The starting design was a 79-residue minibinder modelled against a YCII-related domain-containing protein from Exophiala, possibly a single domain of it. Its first and third helices lay against a helical face of the target, and its C-terminal loop reached the neighbouring strands.

Target sequence: MPRYIYLLHANDESESDITPTHEKTEILTKMLEYNKALSEAGLFFFADGFRSSNEGARVIFSDSKTTNVQNGPFDREGLIRGFWVVRAKDLDEAVAWAKKVPVEDTVIEVRRLGEIEDFQDAMTEDLKRQFEGVGAKAAENAKAA

Starting binder: SMTDKEYFKKFKKLLLESFEIALKQNPDDEEIRAAYEEAKEVIARSDANDDDDDDEEIARVLFRLLRPLRRAFGFPIYF

Structure prediction before any mutation:
């Protein structure tokens, strides 16, 4: 079954430093209810949220082989604050579930994740083994966390 | 729309149900089980006490108990 990512865009609330406890409870309740529904449908893969962009950085690679580091905060346009990874049979089903996300005044960008099978014509057996080894190590690291 | 008190009551219920789902999927996860047992104890104390002044402190405790639940349910919002 294909995998899709929901990219939750930042809004005015997400970049605010002041969130009363009652607003946090409301937000967490709505998110917990949504994630529970995804999980009960067998569609939940994982999700997480980002800290404010002022704790972030952009590493910029140029054509001259130089790198630059641009510290946050970043401009609001296109800024991502969190994500879900879900399973869905197609984009229409993925979008139908994305419409149920309990958010306001923002954007959910829905994109299909690539799969290793997308590169079958470029893959050697050695590369396939290397990618399988990375996946196994990442799964081990996630369990240790 | 729901009041803050109604949301807090709903949050407590959904939190326990989510722990139960996570434990069915991960029955030997000691961190999730310990957080579930603490959440039950904190919620039982909250339900036995009608003092609204404690709700904010109890919510902060329950928010911290979400950390082990993250392995089964991630939250795409951070505070």
């Amino acid at each position: 079954m294909p995998r899709y990512i929901y990219l939750l865009h930042a809004n005015d609330e997400s970049e605010s430093d002041i969130t009363p406890t009652h607003e946090k409870t409301e937000i967490l309740t709505k998110m917990l209810e949504y994630n529970k529904a995804l999980s009960e449908a067998g569609l939940f893969f994982f999700a997480d949220g980002f800290r404010s962009s002022n704790e972030g950085a952009r590493v910029i690679f140029s054509d001259s082989k130089t790198t630059n580091v641009q510290n946050g905060p970043f401009d609001r346009e296109g800024l991502i604050r969190g994500f879900w990874v879900v399973r869905a049979k197609d984009l229409d089903e993925a979008v139908a579930w994305a419409k149920k996300v309990p958010v306001e005044d923002t954007v959910i960008e829905v994109r299909r994740l690539g799969e290793i099978e997308d590169f079958q014509d470029a893959m050697t057996e050695d590369l396939k083994r290397q990618f399988e080894g990375v996946g196994a190590k990442a799964a081990e690291n996630a369990k240790a966390a | 729309s729901m009041t803050d008190k109604e949301y807090f009551k709903k949050f407590k219920k959904l939190l326990l149900e989510s722990f139960e789902i996570a434990l069915k999927q991960n029955p030997d996860d000691e961190e999730i089980r310990a957080a579930y047992e603490e959440a039950k104890e904190v919620i039982a104390r909250s339900d036995a006490n009608d003092d609204d002044d404690d709700d904010e402190e109890i919510a902060r405790v329950l928010f911290r108990l979400l950390r082990p639940l993250r392995r089964a349910f991630g939250f795409p919002i951070y505070f």

The binder's Phe11, Leu14, Phe63 and Leu66 covered a patch around the target's Thr25, Leu28 and Leu32. Binder residues Lys10, Glu17 and Arg70 formed salt bridges with the target's Glu33, Lys36 and Asp48, respectively, and the backbone of the binder's Phe75 was hydrogen-bonded to that of the target's Gly49.

All structures and substitution effects were computed predictions, not measurements. Each mutant of the binder was built on and compared with the baseline, the best design at that point, and its substitutions were kept only if it ranked higher.

The mutant carrying p.Lys10Asp and p.Phe73Ser ranked lower than the starting design. The binder's Lys10 had touched the target's Thr29 and paired with its Glu33, while binder Phe73 had grazed the target's Leu32, Ser39 and Phe44. An aspartate facing a glutamate may have been repelled, but the mutant could not be placed reliably, so its contacts were unknown.

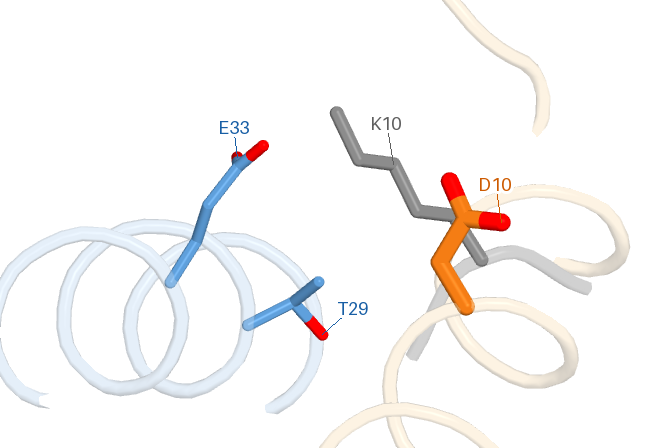
The p.Lys10Asp site, with the old side chain gray, the new one orange and the target's Thr29 and Glu33 blue. Only one of the repeated predictions is pictured each time, with dashes for its possible hydrogen bonds; a bond that most other predictions lack is treated as absent in the text.

Predicted affinity fell with p.Phe63Ala and p.Phe73Pro. In the binder's third helix, Phe63 had spanned the target's Thr21, Lys24, Thr25 and Leu28, a surface too broad for alanine to cover. Proline may also have constrained the binder's loop, although no dependable model of the complex emerged to support either explanation.

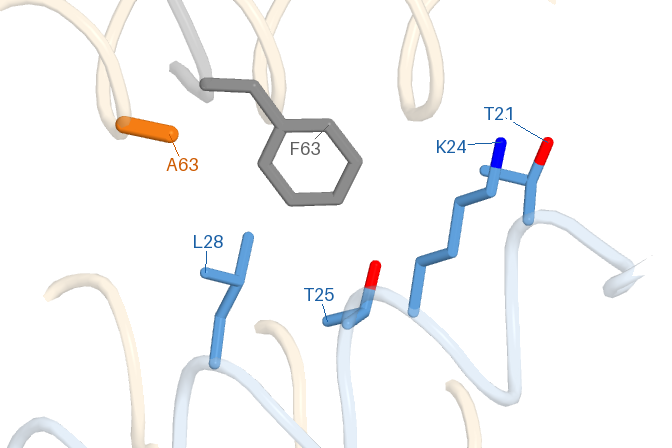
The p.Phe63Ala site with the target's Thr21, Lys24, Thr25 and Leu28.

Together, p.Pro76Tyr and p.Ile77Lys left computed binding about level and were not kept. In the binder's loop, Pro76 had rested on the target's Gly82, Phe83 and Trp84, and Ile77 on its Ile27, Met31 and Arg81. The tyrosine made only glancing contacts, but the lysine formed a salt bridge to the target's Asp17 and a hydrogen bond to its Ser16 backbone. These polar links may have offset the lost packing.

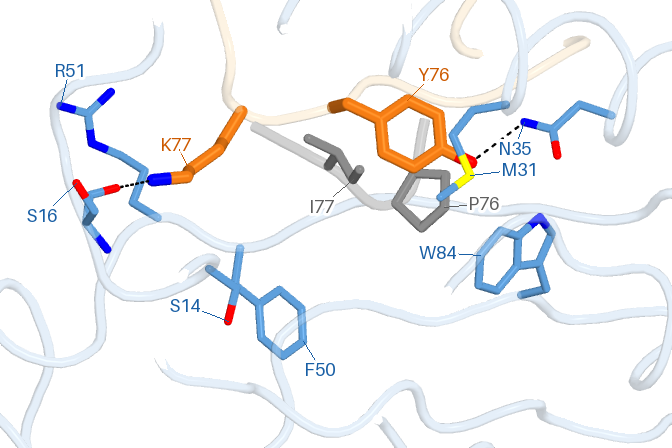
The p.Pro76Tyr and p.Ile77Lys sites, with the old binder laid onto the new pose, near target residues including Ser16, Met31 and Trp84.

With p.Leu14Ile and p.Arg60Asp, predicted affinity rose sharply, and this mutant became the baseline. In the binder's first helix, Ile14 kept the leucine's contacts with the target's Leu32 and Glu33 and added its Thr29 and Lys36. Binder Phe73 also settled against the target's Leu32, Asn35 and Phe44. Position 60 only brushed the target's Thr21 before and after, which suggested a better fit of the β-branched isoleucine, though the charge reversal could also have contributed.

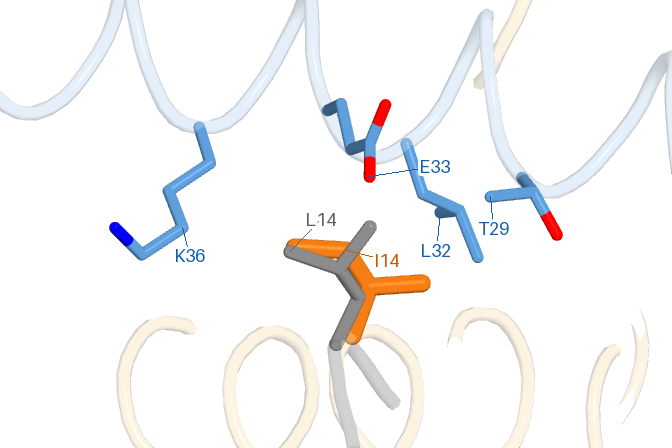
The p.Leu14Ile site among the target's Thr29, Leu32, Glu33 and Lys36.

The pair p.Thr3Ser and p.Ser18Asn was predicted to weaken binding. Binder position 3 had no persistent target contact in either form. Where the binder's Ser18 had skimmed the target's Leu32, asparagine pressed against that leucine and hydrogen-bonded to its backbone, while binder Phe73 lost contact with it. The larger polar side chain may have disturbed a more useful hydrophobic contact.

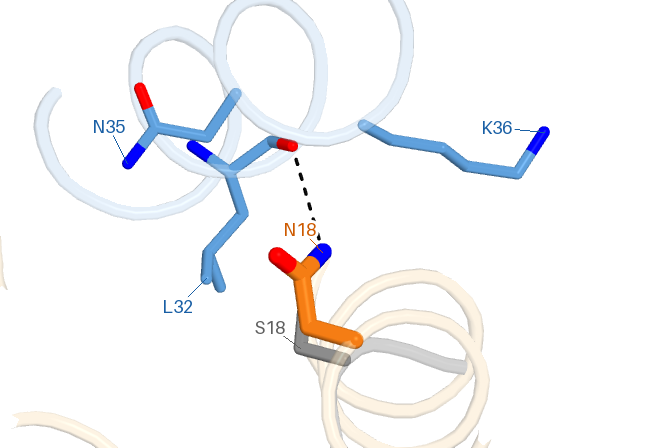
The p.Ser18Asn site beside the target's Leu32, Asn35 and Lys36.

Computed binding went down with p.Arg70Lys and p.Phe73Met. Lysine preserved the salt bridge to the target's Asp48. The binder's Phe73 had reached the target's Leu32, Asn35, Lys36 and Phe44, whereas methionine retained only Phe44, suggesting that a flexible chain covered this surface less well than a flat ring.

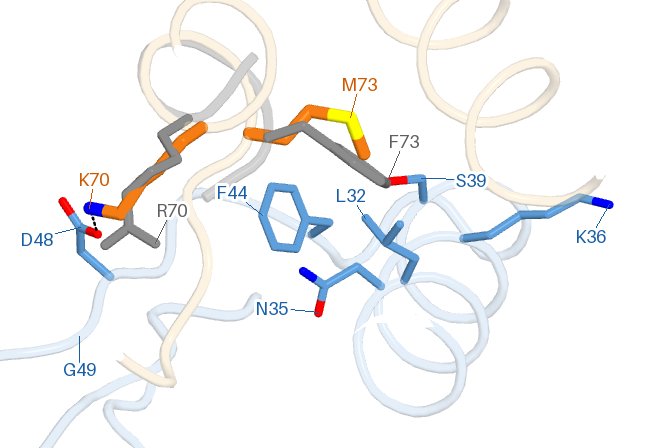
The p.Phe73Met and p.Arg70Lys sites with target residues including Leu32, Phe44 and Asp48.

A mutant combining p.Phe63Asn and p.Leu66Trp ranked far below the baseline. Both original residues, in the binder's third helix, had leaned on the target's Leu28. The mutant's placement was too uncertain to assign contacts, but a polar amide and a bulky indole plausibly fitted this hydrophobic patch poorly.

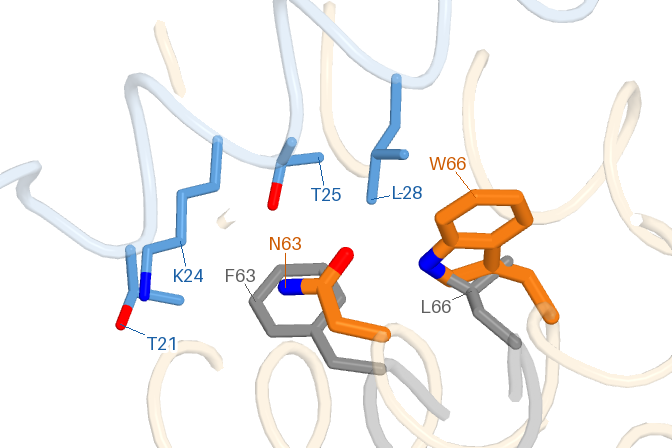
The p.Phe63Asn and p.Leu66Trp sites facing the target's Thr21, Lys24, Thr25 and Leu28.

Introducing p.Arg70Glu and p.Ile77Ser made predicted affinity fall steeply. Glutamate put a negative charge beside the target's Asp48, where arginine had formed a salt bridge. Serine gave up the isoleucine's contacts with the target's Ile27 and Met31, and binder Pro76 left the target's Gly82 and Phe83. Repulsion and lost hydrophobic packing were both plausible causes and could not be separated.

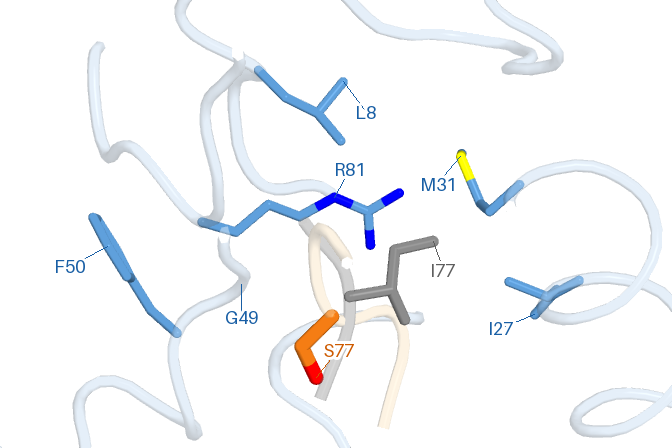
The p.Ile77Ser site with target residues including Ile27, Met31, Gly49 and Phe50.

The substitutions p.Asp4Pro and p.Tyr7Thr were predicted to strengthen binding and joined the baseline. Near the start of the binder's first helix, proline lacked the aspartate's steady contact with the target's His22 in this model. Threonine met the target's Thr25 and Glu26, where tyrosine had covered its Glu26, Thr29 and Lys30. The contacts did not readily explain the gain, although proline is often well accommodated in a helix's first turn.

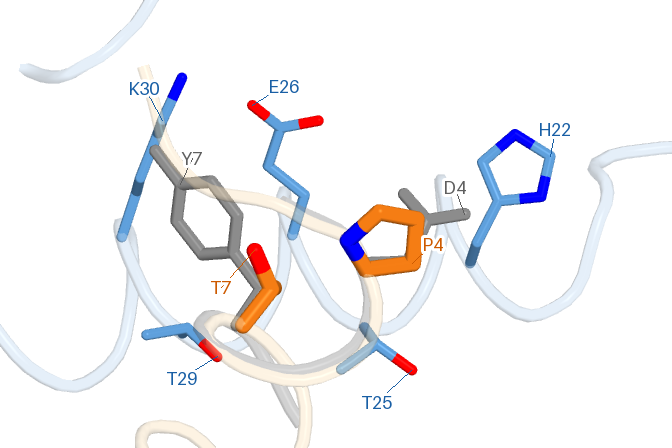
The p.Tyr7Thr and p.Asp4Pro sites near the target's His22, Thr25, Glu26, Thr29 and Lys30.

For p.Phe8Arg with p.Arg71Phe, computed binding went down markedly. The binder's Phe8 had lightly touched the target's Thr25, and binder Arg71 had met the target's Ala145. Neither replacement held a lasting contact, and binder Pro76 lost the target's Leu8. Such modest changes did not account for so large a drop.

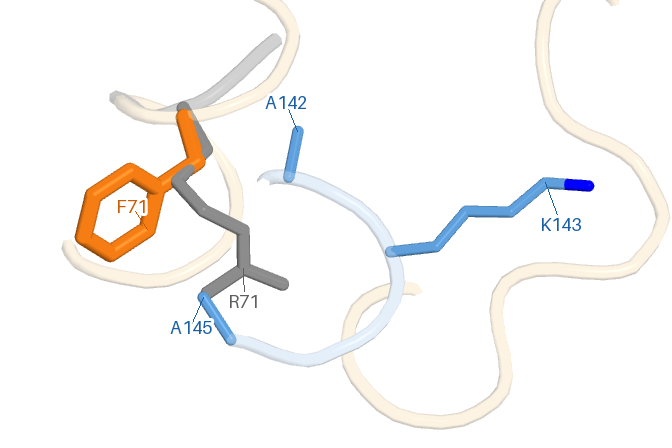
The p.Arg71Phe site with the target's Ala142, Lys143 and Ala145.

Combining p.Leu69Asp with p.Tyr78Lys was expected to hurt binding. Aspartate lost the leucine's faint contact with the target's Leu32, and nearby binder Leu66 left the target's Leu28. In the loop, lysine gained a salt bridge to the target's Asp48 but lost the tyrosine's packing and hydrogen bond with its Arg51. The new ion pair apparently did not make up for these losses.

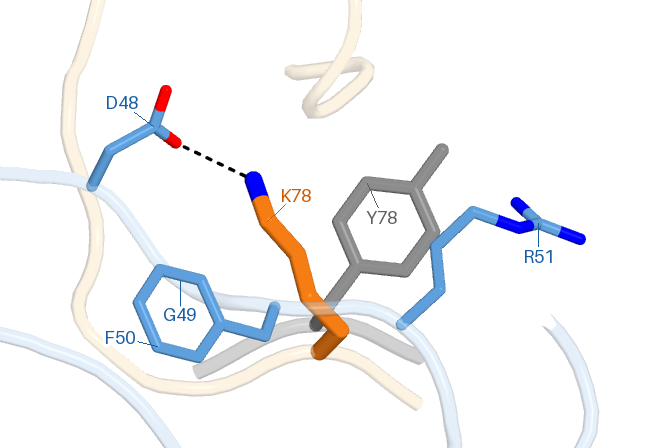
The p.Tyr78Lys site alongside the target's Asp48, Gly49, Phe50 and Arg51.

The mutant with p.Glu56Lys and p.Phe73Val ranked lower. In the binder's third helix, lysine still touched the target's Thr21 but lacked the glutamate's hydrogen bond to it. Valine only grazed the target's Asn35 and Phe44, whereas phenylalanine had lain against both, along with its Leu32 and Ser39. Either the missing bond or the shorter reach could have been responsible.

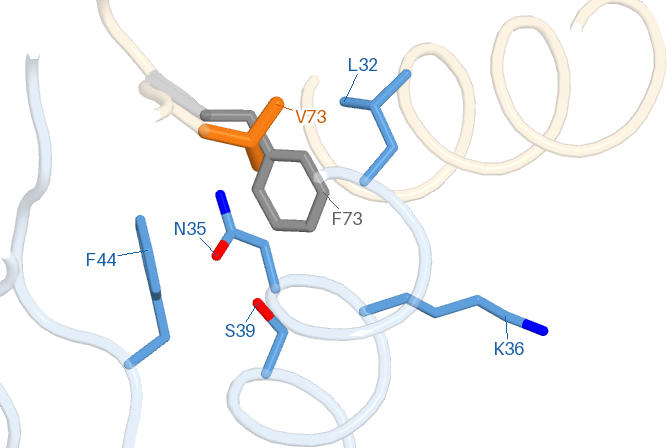
The p.Phe73Val site among the target's Leu32, Asn35, Lys36, Ser39 and Phe44.

Predicted affinity fell greatly with p.Pro76Leu and p.Ile77Tyr. The binder's Pro76 had nestled among the target's Leu8, Met31, Gly82, Phe83 and Trp84; leucine kept only Trp84 of these and shifted to the target's Ala47 and Asp48. Tyrosine lost the isoleucine's hold on the target's Ile27 and Met31, and binder Phe73 also shed side-chain contacts. The larger residues seemed to unseat the loop without adequate compensation.

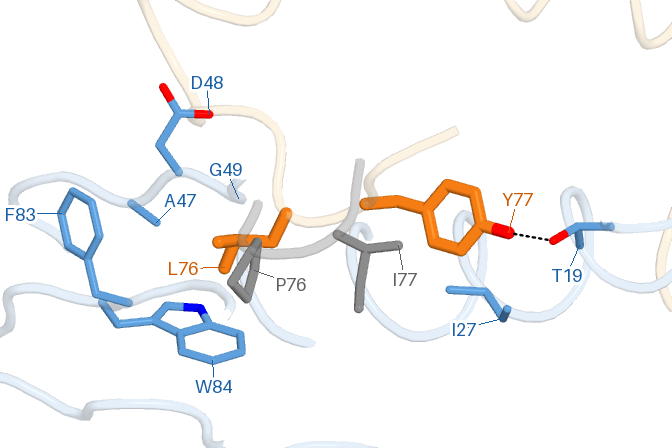
The p.Pro76Leu and p.Ile77Tyr sites with target residues including Ile27, Ala47, Asp48 and Trp84.

Pairing p.Phe8Trp with p.Phe63Met was predicted to weaken binding substantially. Tryptophan found no stable target contact. Methionine retained the target's Leu28 but not its Thr21, Lys24 or Thr25, consistent with a need for a broad ring at binder position 63. An effect of position 8 on the binder's own fold also remained possible.

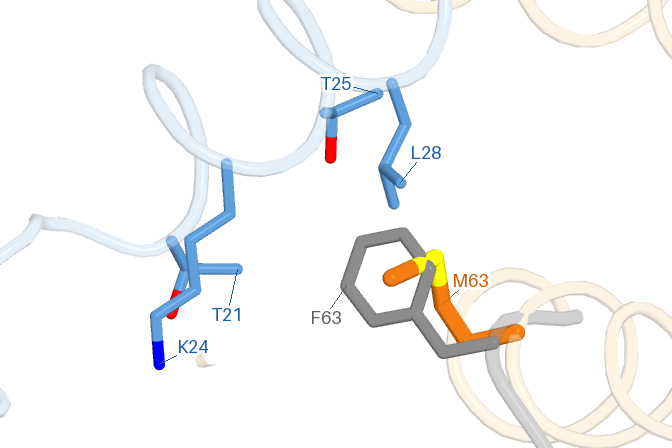
The p.Phe63Met site opposite the target's Thr21, Lys24, Thr25 and Leu28.

With p.Ser18Ala and p.Pro76Leu, the design ranked far lower. Alanine made fuller contact with the target's Leu32 than serine had, but binder Phe73 lost that residue. The new leucine touched the target's Met31, Asp48, Gly49 and Trp84 while leaving its Leu8, Gly82 and Phe83. Both mutants containing Leu76 thus pointed to a better fit for the compact proline, though neither isolated it.

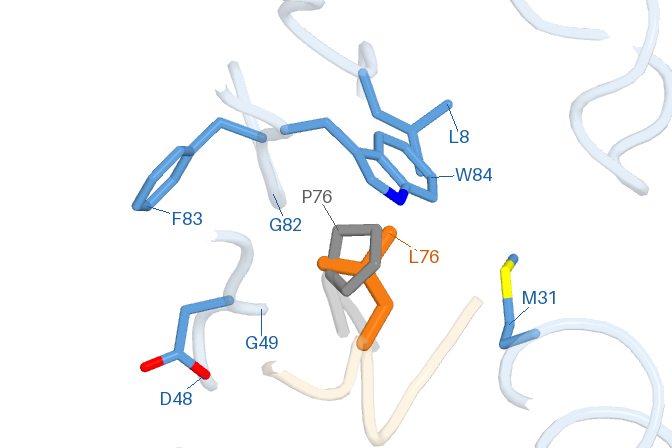
The p.Pro76Leu site with target residues including Met31, Gly82, Phe83 and Trp84.

Computed binding went up with p.Gln25Arg and p.Phe75Ile, and both were carried forward. In the binder's first helix, Gln25 had scarcely reached the target's Ser39; the longer arginine lay against the target's Phe44 and hydrogen-bonded to the backbone of its Phe44 and Phe45. Binder Ile75 kept the backbone bond to the target's Gly49 and the contacts with its Leu28 and Leu32, and added its Met31, which binder Pro76 released. The new hydrogen bonds, the aliphatic fit or both may have helped.

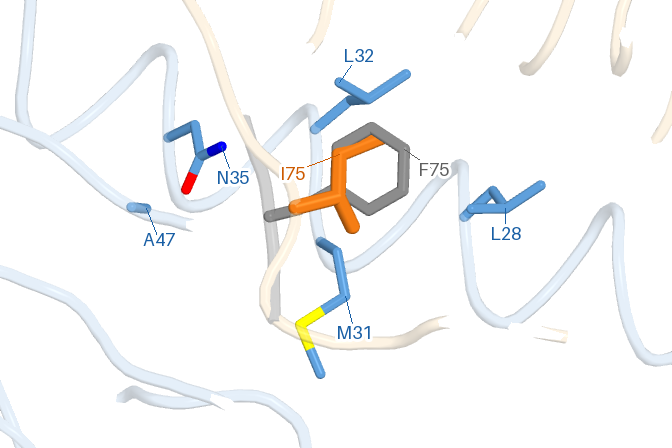
The p.Phe75Ile site among the target's Leu28, Met31, Leu32, Asn35 and Ala47.

The combination of p.Ser18Asn and p.Glu38Ala was expected to hurt binding. Position 38, in the binder's second helix, made no consistent target contact before or after. Asparagine again hydrogen-bonded to the backbone of the target's Leu32, while binder Phe73 lost the target's Leu32 and Asn35, and binder Arg25 no longer rested on the target's Phe44. The recurring pattern supported the inference that asparagine disturbed its neighbours.

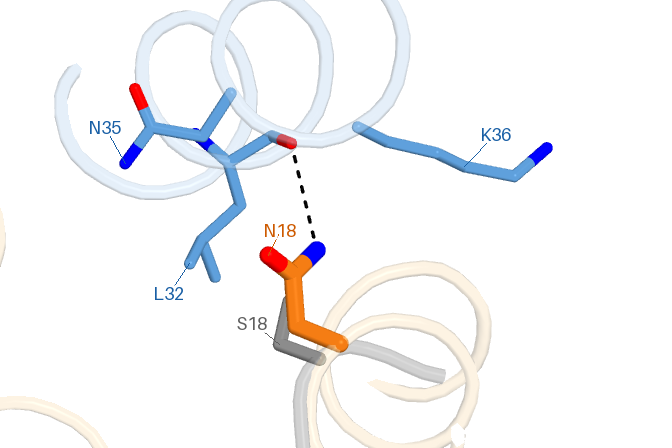
The p.Ser18Asn site with the target's Leu32, Asn35 and Lys36.

The best design overall carried p.Asp4Pro, p.Tyr7Thr, p.Leu14Ile, p.Gln25Arg, p.Arg60Asp and p.Phe75Ile. It ranked far higher than the starting design, and its interface was predicted with confidence.

Final binder: SMTPKETFKKFKKILLESFEIALKRNPDDEEIRAAYEEAKEVIARSDANDDDDDDEEIADVLFRLLRPLRRAFGIPIYF

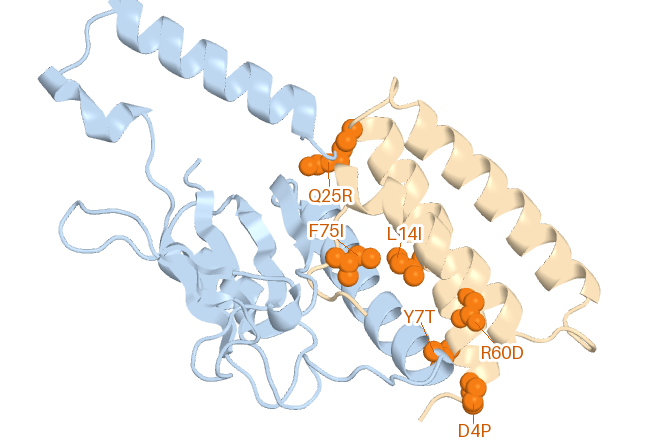
The final complex, with the target pale blue, the binder pale orange and side chains that differ from the start as orange spheres.

Because substitutions came in pairs, preferences at single positions remained inferences. The predictions favored hydrophobic cover of the target's helical face around Leu28 and Leu32, supplied by the binder's Phe11, Ile14, Leu66 and Ile75, with broad aromatic rings at positions 63 and 73. Toward the target's strands, they favored a binder loop with compact Pro76, aliphatic Ile77 and aromatic, hydrogen-bonding Tyr78, its backbone paired with the target's Gly49. At the edges, the preferred design set Lys10, Glu17 and Arg70 against the target's oppositely charged Glu33, Lys36 and Asp48, and extended a long hydrogen-bond donor, Arg25, to the backbone of the target's Phe44 and Phe45.

The predictions disfavored binders with acidic residues at positions 10, 69 or 70, asparagine at 18, or replacements for Phe8, Phe63 or Phe73. They also disfavored changing the binder's Pro76 or Ile77, which was tolerated only in the mutant whose Lys77 found new polar partners. An added hydrogen bond or salt bridge generally brought no predicted gain when established hydrophobic packing was lost with it.